Designing a minibinder against a Ralstonia type III effector protein

How can a small helical protein grip a surface that mixes greasy side chains, exposed backbone and positive charge? This site on a Ralstonia type III effector protein poses all three problems: leucines and phenylalanines to cover, loops offering hydrogen bonds, and arginines to pair with.

Target sequence: MKLTRTPPPSTSTAADAPAEPGTPSPSVGGKRPRPPGALADLSQAAMPNKRLRLSASDGSLRAGPEVKAPALQALIGTERAADLDVRFGSLQPVRTKDGDGIHDWEKDAEGRPLAHPCFIALQGGDAPPDWTDPEVRKAFNIDALKAGEKLYIWAASALGRVFIGEEEPAGQDPDSGKLRHRGHPLLVSGGQARICGEFHFNAETETLVVINKSGRYSRYEDRSEKQLEAVAGIIRAAVAPLQLKVGTKYRSNKAPEALVAPSLDPKHRKAPVD

Starting binder, 65 residues: MTEEEKRLKAQAKALIELQKAAKEGRFMPQDLKEIASEIPSDKVRKFFPSEEVFKEYEEYLKSLQ

Predicted structure:
């Protein structure tokens, strides 16, 4: 099944100027653990537009709870819902800890999450996409990925479909110079997702590597290597007509600081080098 | 109420919840459209709170083209 784009209304980059990074930073307190600039990835610390509500009489933002497990179970059955949780991980909202969340450049002018303009959806058991179709190649351009010209991301949806689209550039943060990207939330329209991640192409082995790297959707405790393998199997079947090798690289969701804190036992005088 | 009717009532409530979540950017609309295609609308219709709510639901699904 090929998925064409959802038409986004956004021309968001046009007002790319100064999204104030929120930063207060310098101010108080908080620490906003900034993600490392280079490979950090997905954890972007931008500010929501609503901080500047000059006339704000109507709540353009809607606050509501995430979809609860009983609602999904009522619609697709308890067994299917449980199987999806085991196979692809629980359905979880955008994680907001550590400066994660939906960034301003991932929202339209009214503060609503953007939808990805051009993606494909893969389903286990379906025939592979037609890779001669320009719309399929626009959504997942493997040649551009191999050349390092474009970045691609994937997300497992509530129904266990694997959505793939470009991690689109969105300018630079005017204060830090860090490159901005529109990431995983776009693949699910700002909603909930199961395990998510990225691609890397290893030119030495000619292998597409599927990686569960997503700060907003893959840092939940129930994520596992078997779930990444399930996603990779769907992708492998989808790219089989291209004779492309597919591998995985699993990243644990345990935080480095959790691993370091116990080692700060004063009796072993941790090296400040750490 | 029969077990089938209990199930249909729970489905209607959940469809309304998912519609609201999708409109608010908390649930992927394309997954909702797929879910809805598997549920006979004529059977759940009478468990919606009103005809107006059901019409809003149907119009929302059509907009997801």
């Amino acid at each position: 099944m090929k998925l064409t784009r959802t038409p986004p209304p956004s021309t968001s980059t046009a007002a790319d100027a100064p999204a104030e990074p929120g930063t207060p930073s310098p101010s108080v307190g908080g620490k906003r653990p900034r993600p490392p600039g280079a490979l950090a990835d997905l954890s972007q610390a931008a500010m929501p537009n609503k901080r500047l509500r000059l006339s704000a009489s109507d709540g353009s933002l809607r606050a509501g709870p995430e979809v609860k497990a009983p609602a999904l179970q009522a619609l697709i059955g308890t067994e299917r819902a449980a199987d999806l949780d085991v196979r692809f991980g629980s359905l979880q909202p955008v994680r907001t800890k550590d400066g994660d969340g939906i960034h301003d450049w991932e929202k339209d002018a009214e503060g609503r999450p953007l939808a990805h303009p051009c993606f494909i959806a893969l389903q286990g058991g379906d025939a592979p996409p037609d890779w001669t179709d320009p719309e399929v190649r626009k959504a997942f351009n493997i040649d551009a990925l191999k050349a390092g010209e474009k970045l691609y991301i994937w997300a497992a949806s509530a129904l266990g479909r694997v959505f793939i689209g470009e991690e689109e550039p969105a300018g630079q943060d005017p204060d830090s110079g860090k490159l901005r990207h529109r990431g995983h939330p776009l693949l699910v329209s700002g909603g909930q997702a199961r395990i998510c991640g990225e691609f890397h192409f290893n030119a030495e082995t000619e292998t597409l590597v599927v990686i569960n790297k997503s700060g907003r959707y893959s840092r939940y405790e129930d994520r596992s290597e078997k779930q990444l393998e399930a996603v990779a199997g769907i992708i492998r079947a989808a790219v089989a007509p291209l004779q492309l090798k597919v591998g995985t690289k699993y990243r644990s969701n345990k935080a480095p600081e959790a691993l370091v804190a116990p080692s700060l036992d004063p009796k072993h005088r941790k090296a400040p080098v750490d | 109420m029969t077990e089938e009717e209990k199930r249909l009532k729970a489905q209607a409530k959940a469809l309304i919840e998912l519609q609201k979540a999708a409109k608010e950017g908390r649930f992927m609309p394309q997954d909702l459209k797929e879910i809805a295609s598997e549920i006979p609308s004529d059977k759940v219709r009478k468990f919606f709170p009103s005809e107006e709510v059901f019409k809003e639901y149907e119009e929302y699904l059509k907009s997801l083209q």

The structures and binding outcomes here are all computer predictions, not measurements. Each variant makes one swap in the incumbent, the best design so far, and is compared with it.

1. Does E24S hurt the binder's binding? No, predicted binding is essentially unchanged. In the binder's first helix, glutamate only grazes target G64, and serine only grazes target P65. As the pose shifts, binder R26 loses two contacts but gains one with target E66, and binder F27 reaches target L91. These changes may roughly cancel, and the starting design remains the incumbent.

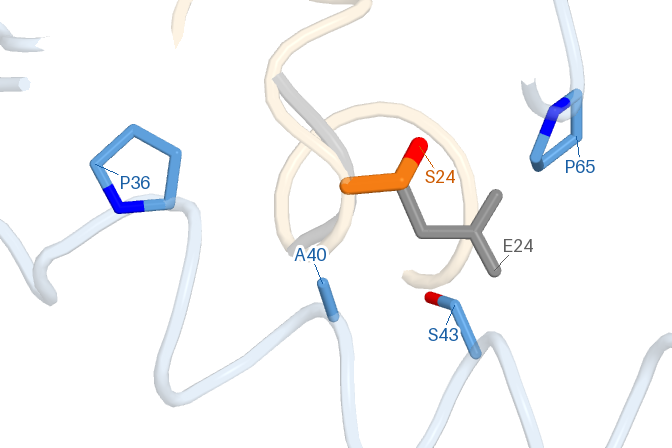
E24S near target P65, with the old binder overlaid on the new pose, the old side chain gray, the new one orange and target residues blue. Throughout, dashed lines are the polar contacts of just the one model drawn; a bond that most other predictions lack is treated as absent in the text.

2. Would R26E disrupt binding to the target? Yes, modelled binding suffers. From the loop between the binder's first two helices, arginine rests against target G64 and P65 and hydrogen-bonds to their backbone. Glutamate trades all this for a salt bridge with target K68. Its carboxylate cannot donate hydrogen bonds to carbonyls, and the new charge pair seems a poor substitute. R26 stays.

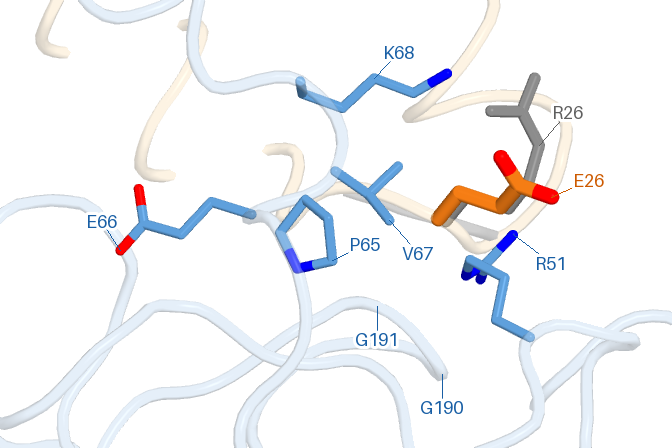
R26E with target P65, E66, V67 and K68.

3. If we make Q30A, do we lose affinity? Yes, predicted affinity falls. This position in the binder's second helix hydrogen-bonds to target R161 through its own backbone, and alanine keeps that bond. The pose shifts, but the contacts do not explain the loss. Q30 is retained.

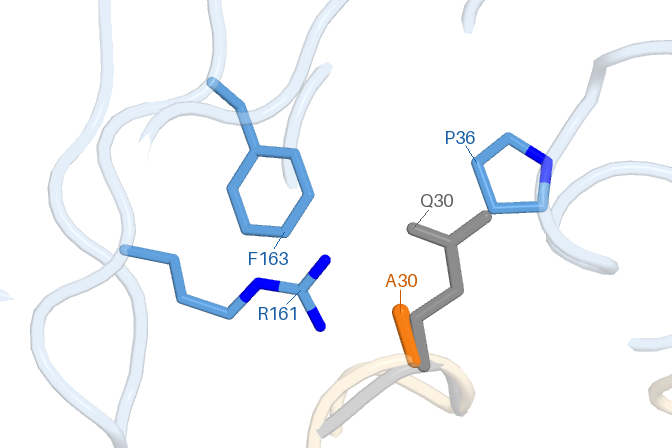
Q30A near target R161 and F163, with the old binder overlaid on the new pose.

4. Where does the E17D variant land relative to the incumbent? Below it in predicted binding. Glutamate reaches from the binder's first helix to hydrogen-bond with the backbone of target K68, whereas aspartate makes no lasting contact. The charge is the same, so the shorter reach, or aspartate's poorer fit to helices, is a plausible cause. E17 stays.

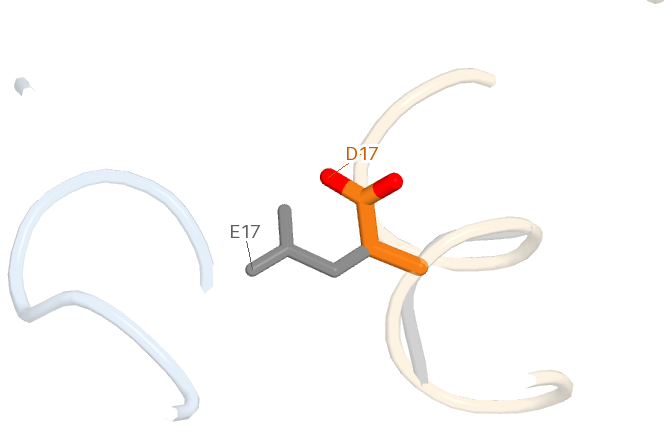
E17D with the old binder overlaid on the new pose and no target residue close enough to draw.

5. With K23M, would the binder hold onto the target more firmly? Yes, more firmly, according to the prediction. Lysine, in the binder's first helix, has no steady partner, and methionine merely brushes target A46. So light a touch hardly explains the gain, which may owe more to the lost charge or the shifted pose. K23M is carried forward in the new incumbent.

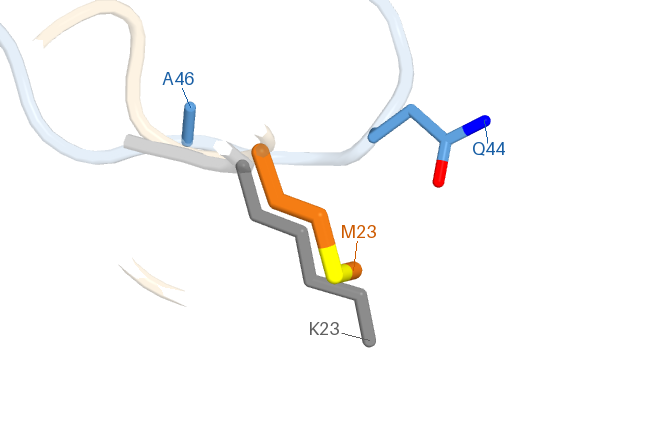
K23M with target Q44 and A46.

6. Does the R26K variant bind the target less well than the incumbent? Yes, it is predicted to bind far less well. The incumbent's arginine lies against target G64 and P65, hydrogen-bonds to the P65 backbone, and makes a backbone-to-backbone bond with target Q192. Lysine keeps the packing but loses both bonds, and a new salt bridge from binder E34 to target R161 does not compensate. Positive charge alone appears insufficient, so arginine stays.

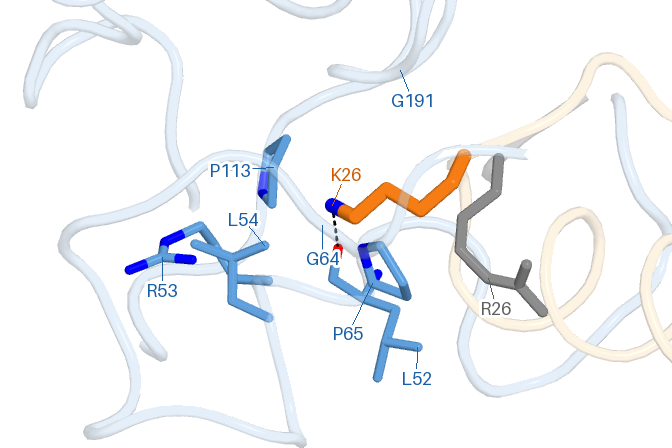
R26K with target G64, P65, P113 and G191.

7. Does L18K hurt binding? Yes, computed binding is weaker. Leucine in the binder's first helix nestles against target V67 and L75, while lysine finds no stable contact and the binder adopts a different pose. Burying a charge against these greasy side chains is probably too costly. L18 is kept.

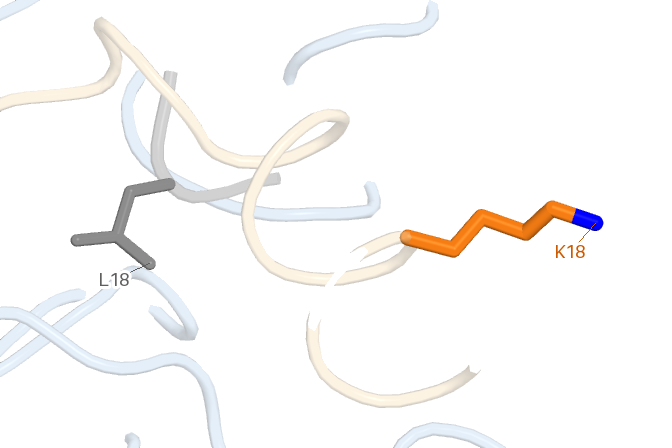
L18K with the old binder overlaid on the new pose and no target residue near enough to show.

8. Would R26D disrupt binding? Yes, predicted binding is severely disrupted. Short, acidic aspartate gives up arginine's packing and hydrogen bonds, only skimming target K68, G191 and Q192. Binder L18 gains contacts with target K68 and A71, but binder Q11 loses its bond to target A74. The disturbance thus seems to spread from the loop to the first helix, and the swap is dropped.

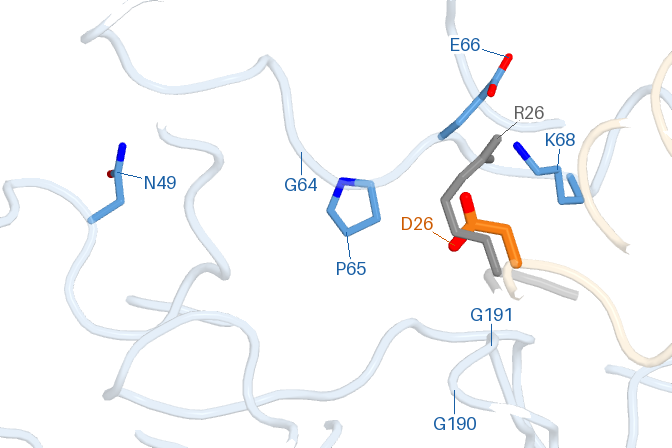
R26D with target G64, P65, K68 and G191.

9. If we make E34G, do we lose affinity? Yes, modelled affinity drops. Glutamate in the binder's second helix leans on target L159, a reminder that charged side chains also have carbons to pack. Glycine loses that contact and hardly meets target R161. It may also loosen the helix. E34 stays.

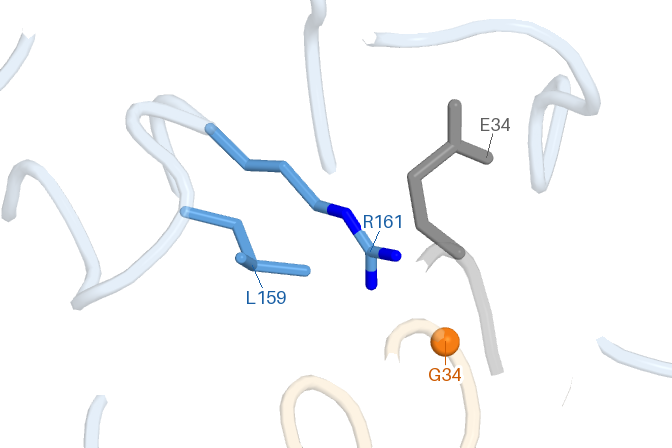
E34G with target L159 and R161.

10. Where does the R26M variant land relative to the incumbent? Far below it in computed binding. Methionine still touches target P65, but loses G64 and both of arginine's hydrogen bonds. Binder M28 also leaves target F119, while binder E34 gains salt bridges with target R80 and R161. A long, greasy chain apparently cannot replace arginine's polar tip, and the incumbent stands.

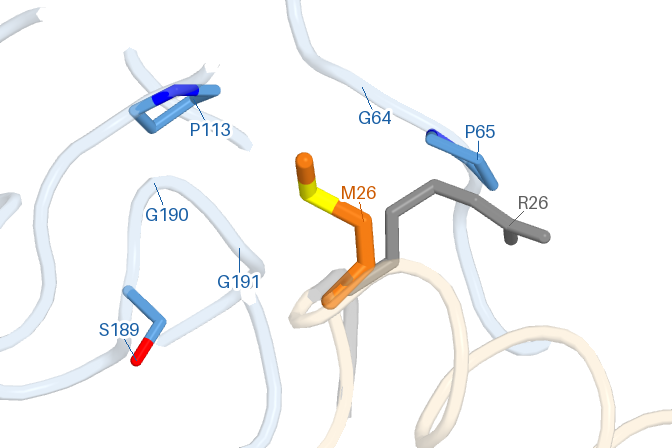
R26M near target G64 and P65, with the old binder overlaid on the new pose.

11. With I39M, would the binder grip more firmly? No, it is expected to grip less firmly. In the loop after the binder's second helix, both residues sit against target L75, so the contacts leave the result unexplained. Stiffer, branched isoleucine may simply fit better than flexible methionine. I39 is retained.

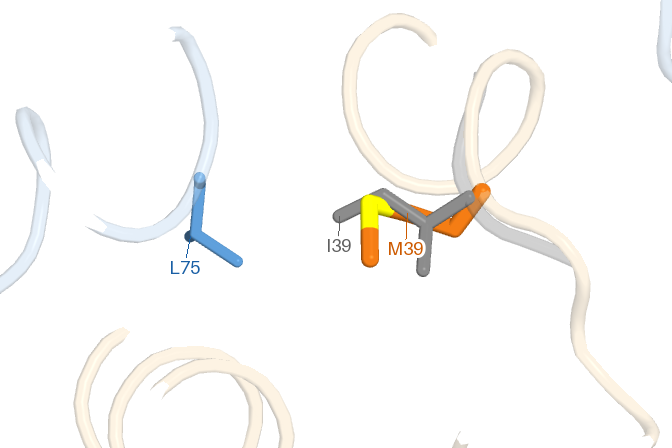
I39M beside target L75, with the old binder overlaid on the new pose.

12. Does the M28N variant bind less well than the incumbent? No, it is predicted to bind better. Methionine in the binder's loop contacts target F119, F163 and V188, and asparagine keeps only V188. In the shifted pose, however, binder D31 also packs against target A158. Perhaps the smaller residue lets the neighboring helix settle more snugly. M28N joins K23M in the new incumbent.

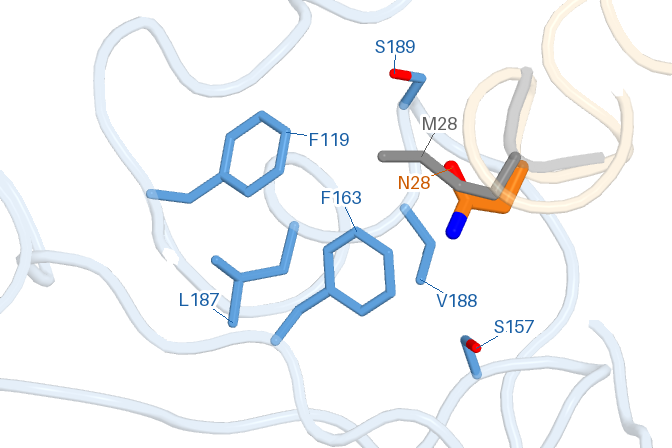
M28N with target F119, F163 and V188.

13. Does Q11G hurt binding? Yes, predicted binding weakens sharply. Glutamine in the binder's first helix hydrogen-bonds to the backbone of target A74 and lies against target L75. Glycine leaves only a faint touch on L75, and binder R26 loses its packing on target P65. The swap probably removes an anchor and may destabilize the helix too. Q11 stays.

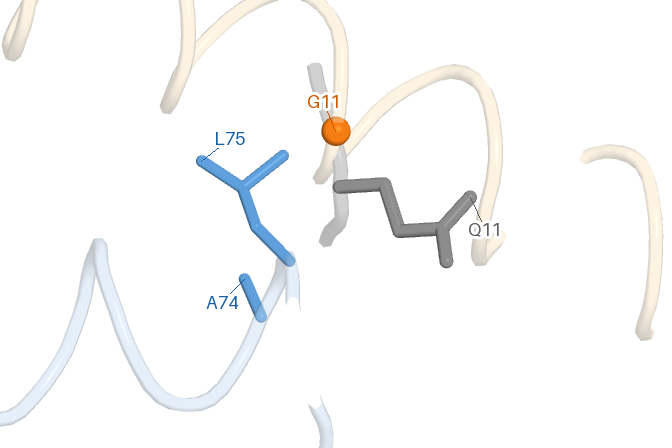
Q11G with target A74 and L75.

14. Would R26Q disrupt binding to the target? Yes, modelled binding is greatly weakened. Glutamine can donate hydrogen bonds, yet it keeps only the packing against target P65. Since every replacement tried here fares worse, the site seems to favor arginine's combination of reach and a flat guanidinium group rich in donors. R26 is kept.

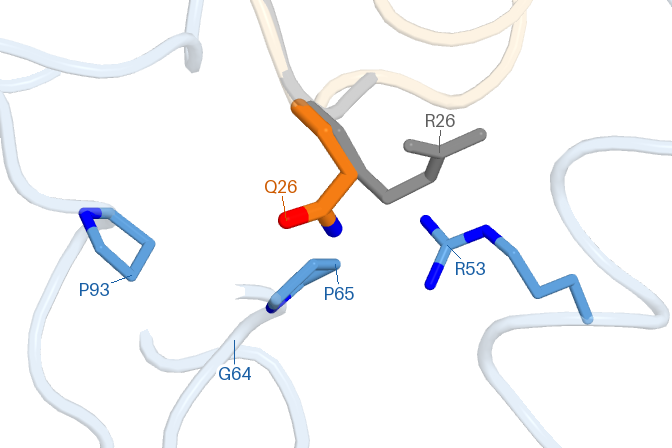
R26Q near target G64 and P65, with the old binder overlaid on the new pose.

15. If we make N28R, do we lose affinity? No, predicted affinity is about the same. Arginine keeps asparagine's contact with target V188 and adds target F163. Meanwhile, binder P29 leaves target S189, and binder Q30 loses both its packing on target F119 and its bond to target R161. Gains and losses may balance, so size alone does not explain this position. N28 stays.

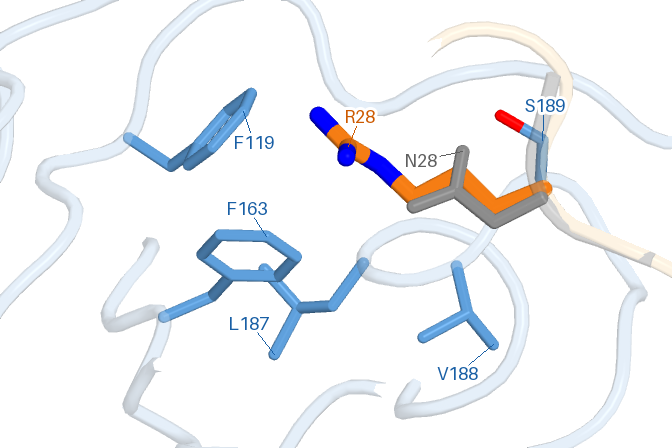
N28R near target F163 and V188, with the old binder overlaid on the new pose.

The best design overall carries K23M+M28N. It is predicted to bind far better than the start, with a confidently modelled interface.

Final sequence: MTEEEKRLKAQAKALIELQKAAMEGRFNPQDLKEIASEIPSDKVRKFFPSEEVFKEYEEYLKSLQ

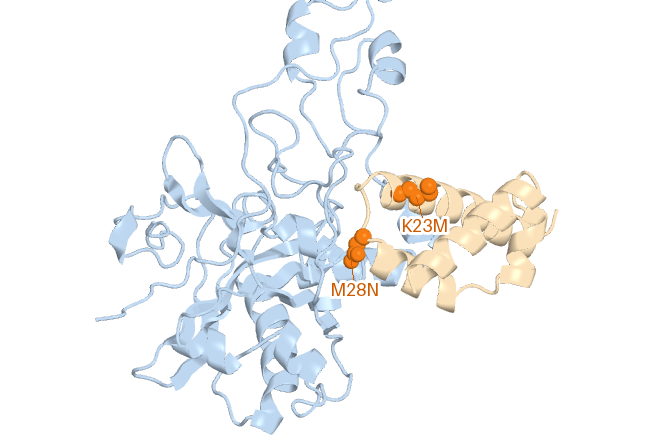
The final complex, with the target pale blue, the binder pale orange and the side chains that differ from the start as orange spheres.

What does this target want from a binder? The predictions favor a nonpolar cover for target L75, supplied by binder A14, L15, L18, I35 and I39, with L18 and F27 also meeting target V67. They most strongly favor two polar anchors to the target's backbone: binder Q11 at target A74, and binder R26 at target P65 and Q192.

Along the binder's second helix, the predictions favor keeping Q30, which in the final model lies against target F119 and F163, and E34, which rests on target L159. Binder D31 pairs with target R161 and bonds to the target's S157 to L159 stretch, while binder E38 pairs with target R80, though neither acid is tested by a swap. Methionine is preferred to lysine at binder position 23, and asparagine or arginine to methionine at 28.

The predictions argue against replacing the binder's R26, putting a positive charge at 18, using glycine at 11 or 34, shortening E17 or Q30, and placing methionine at 39. Here, extra salt bridges do not appear to make up for lost hydrogen bonds to the target's backbone.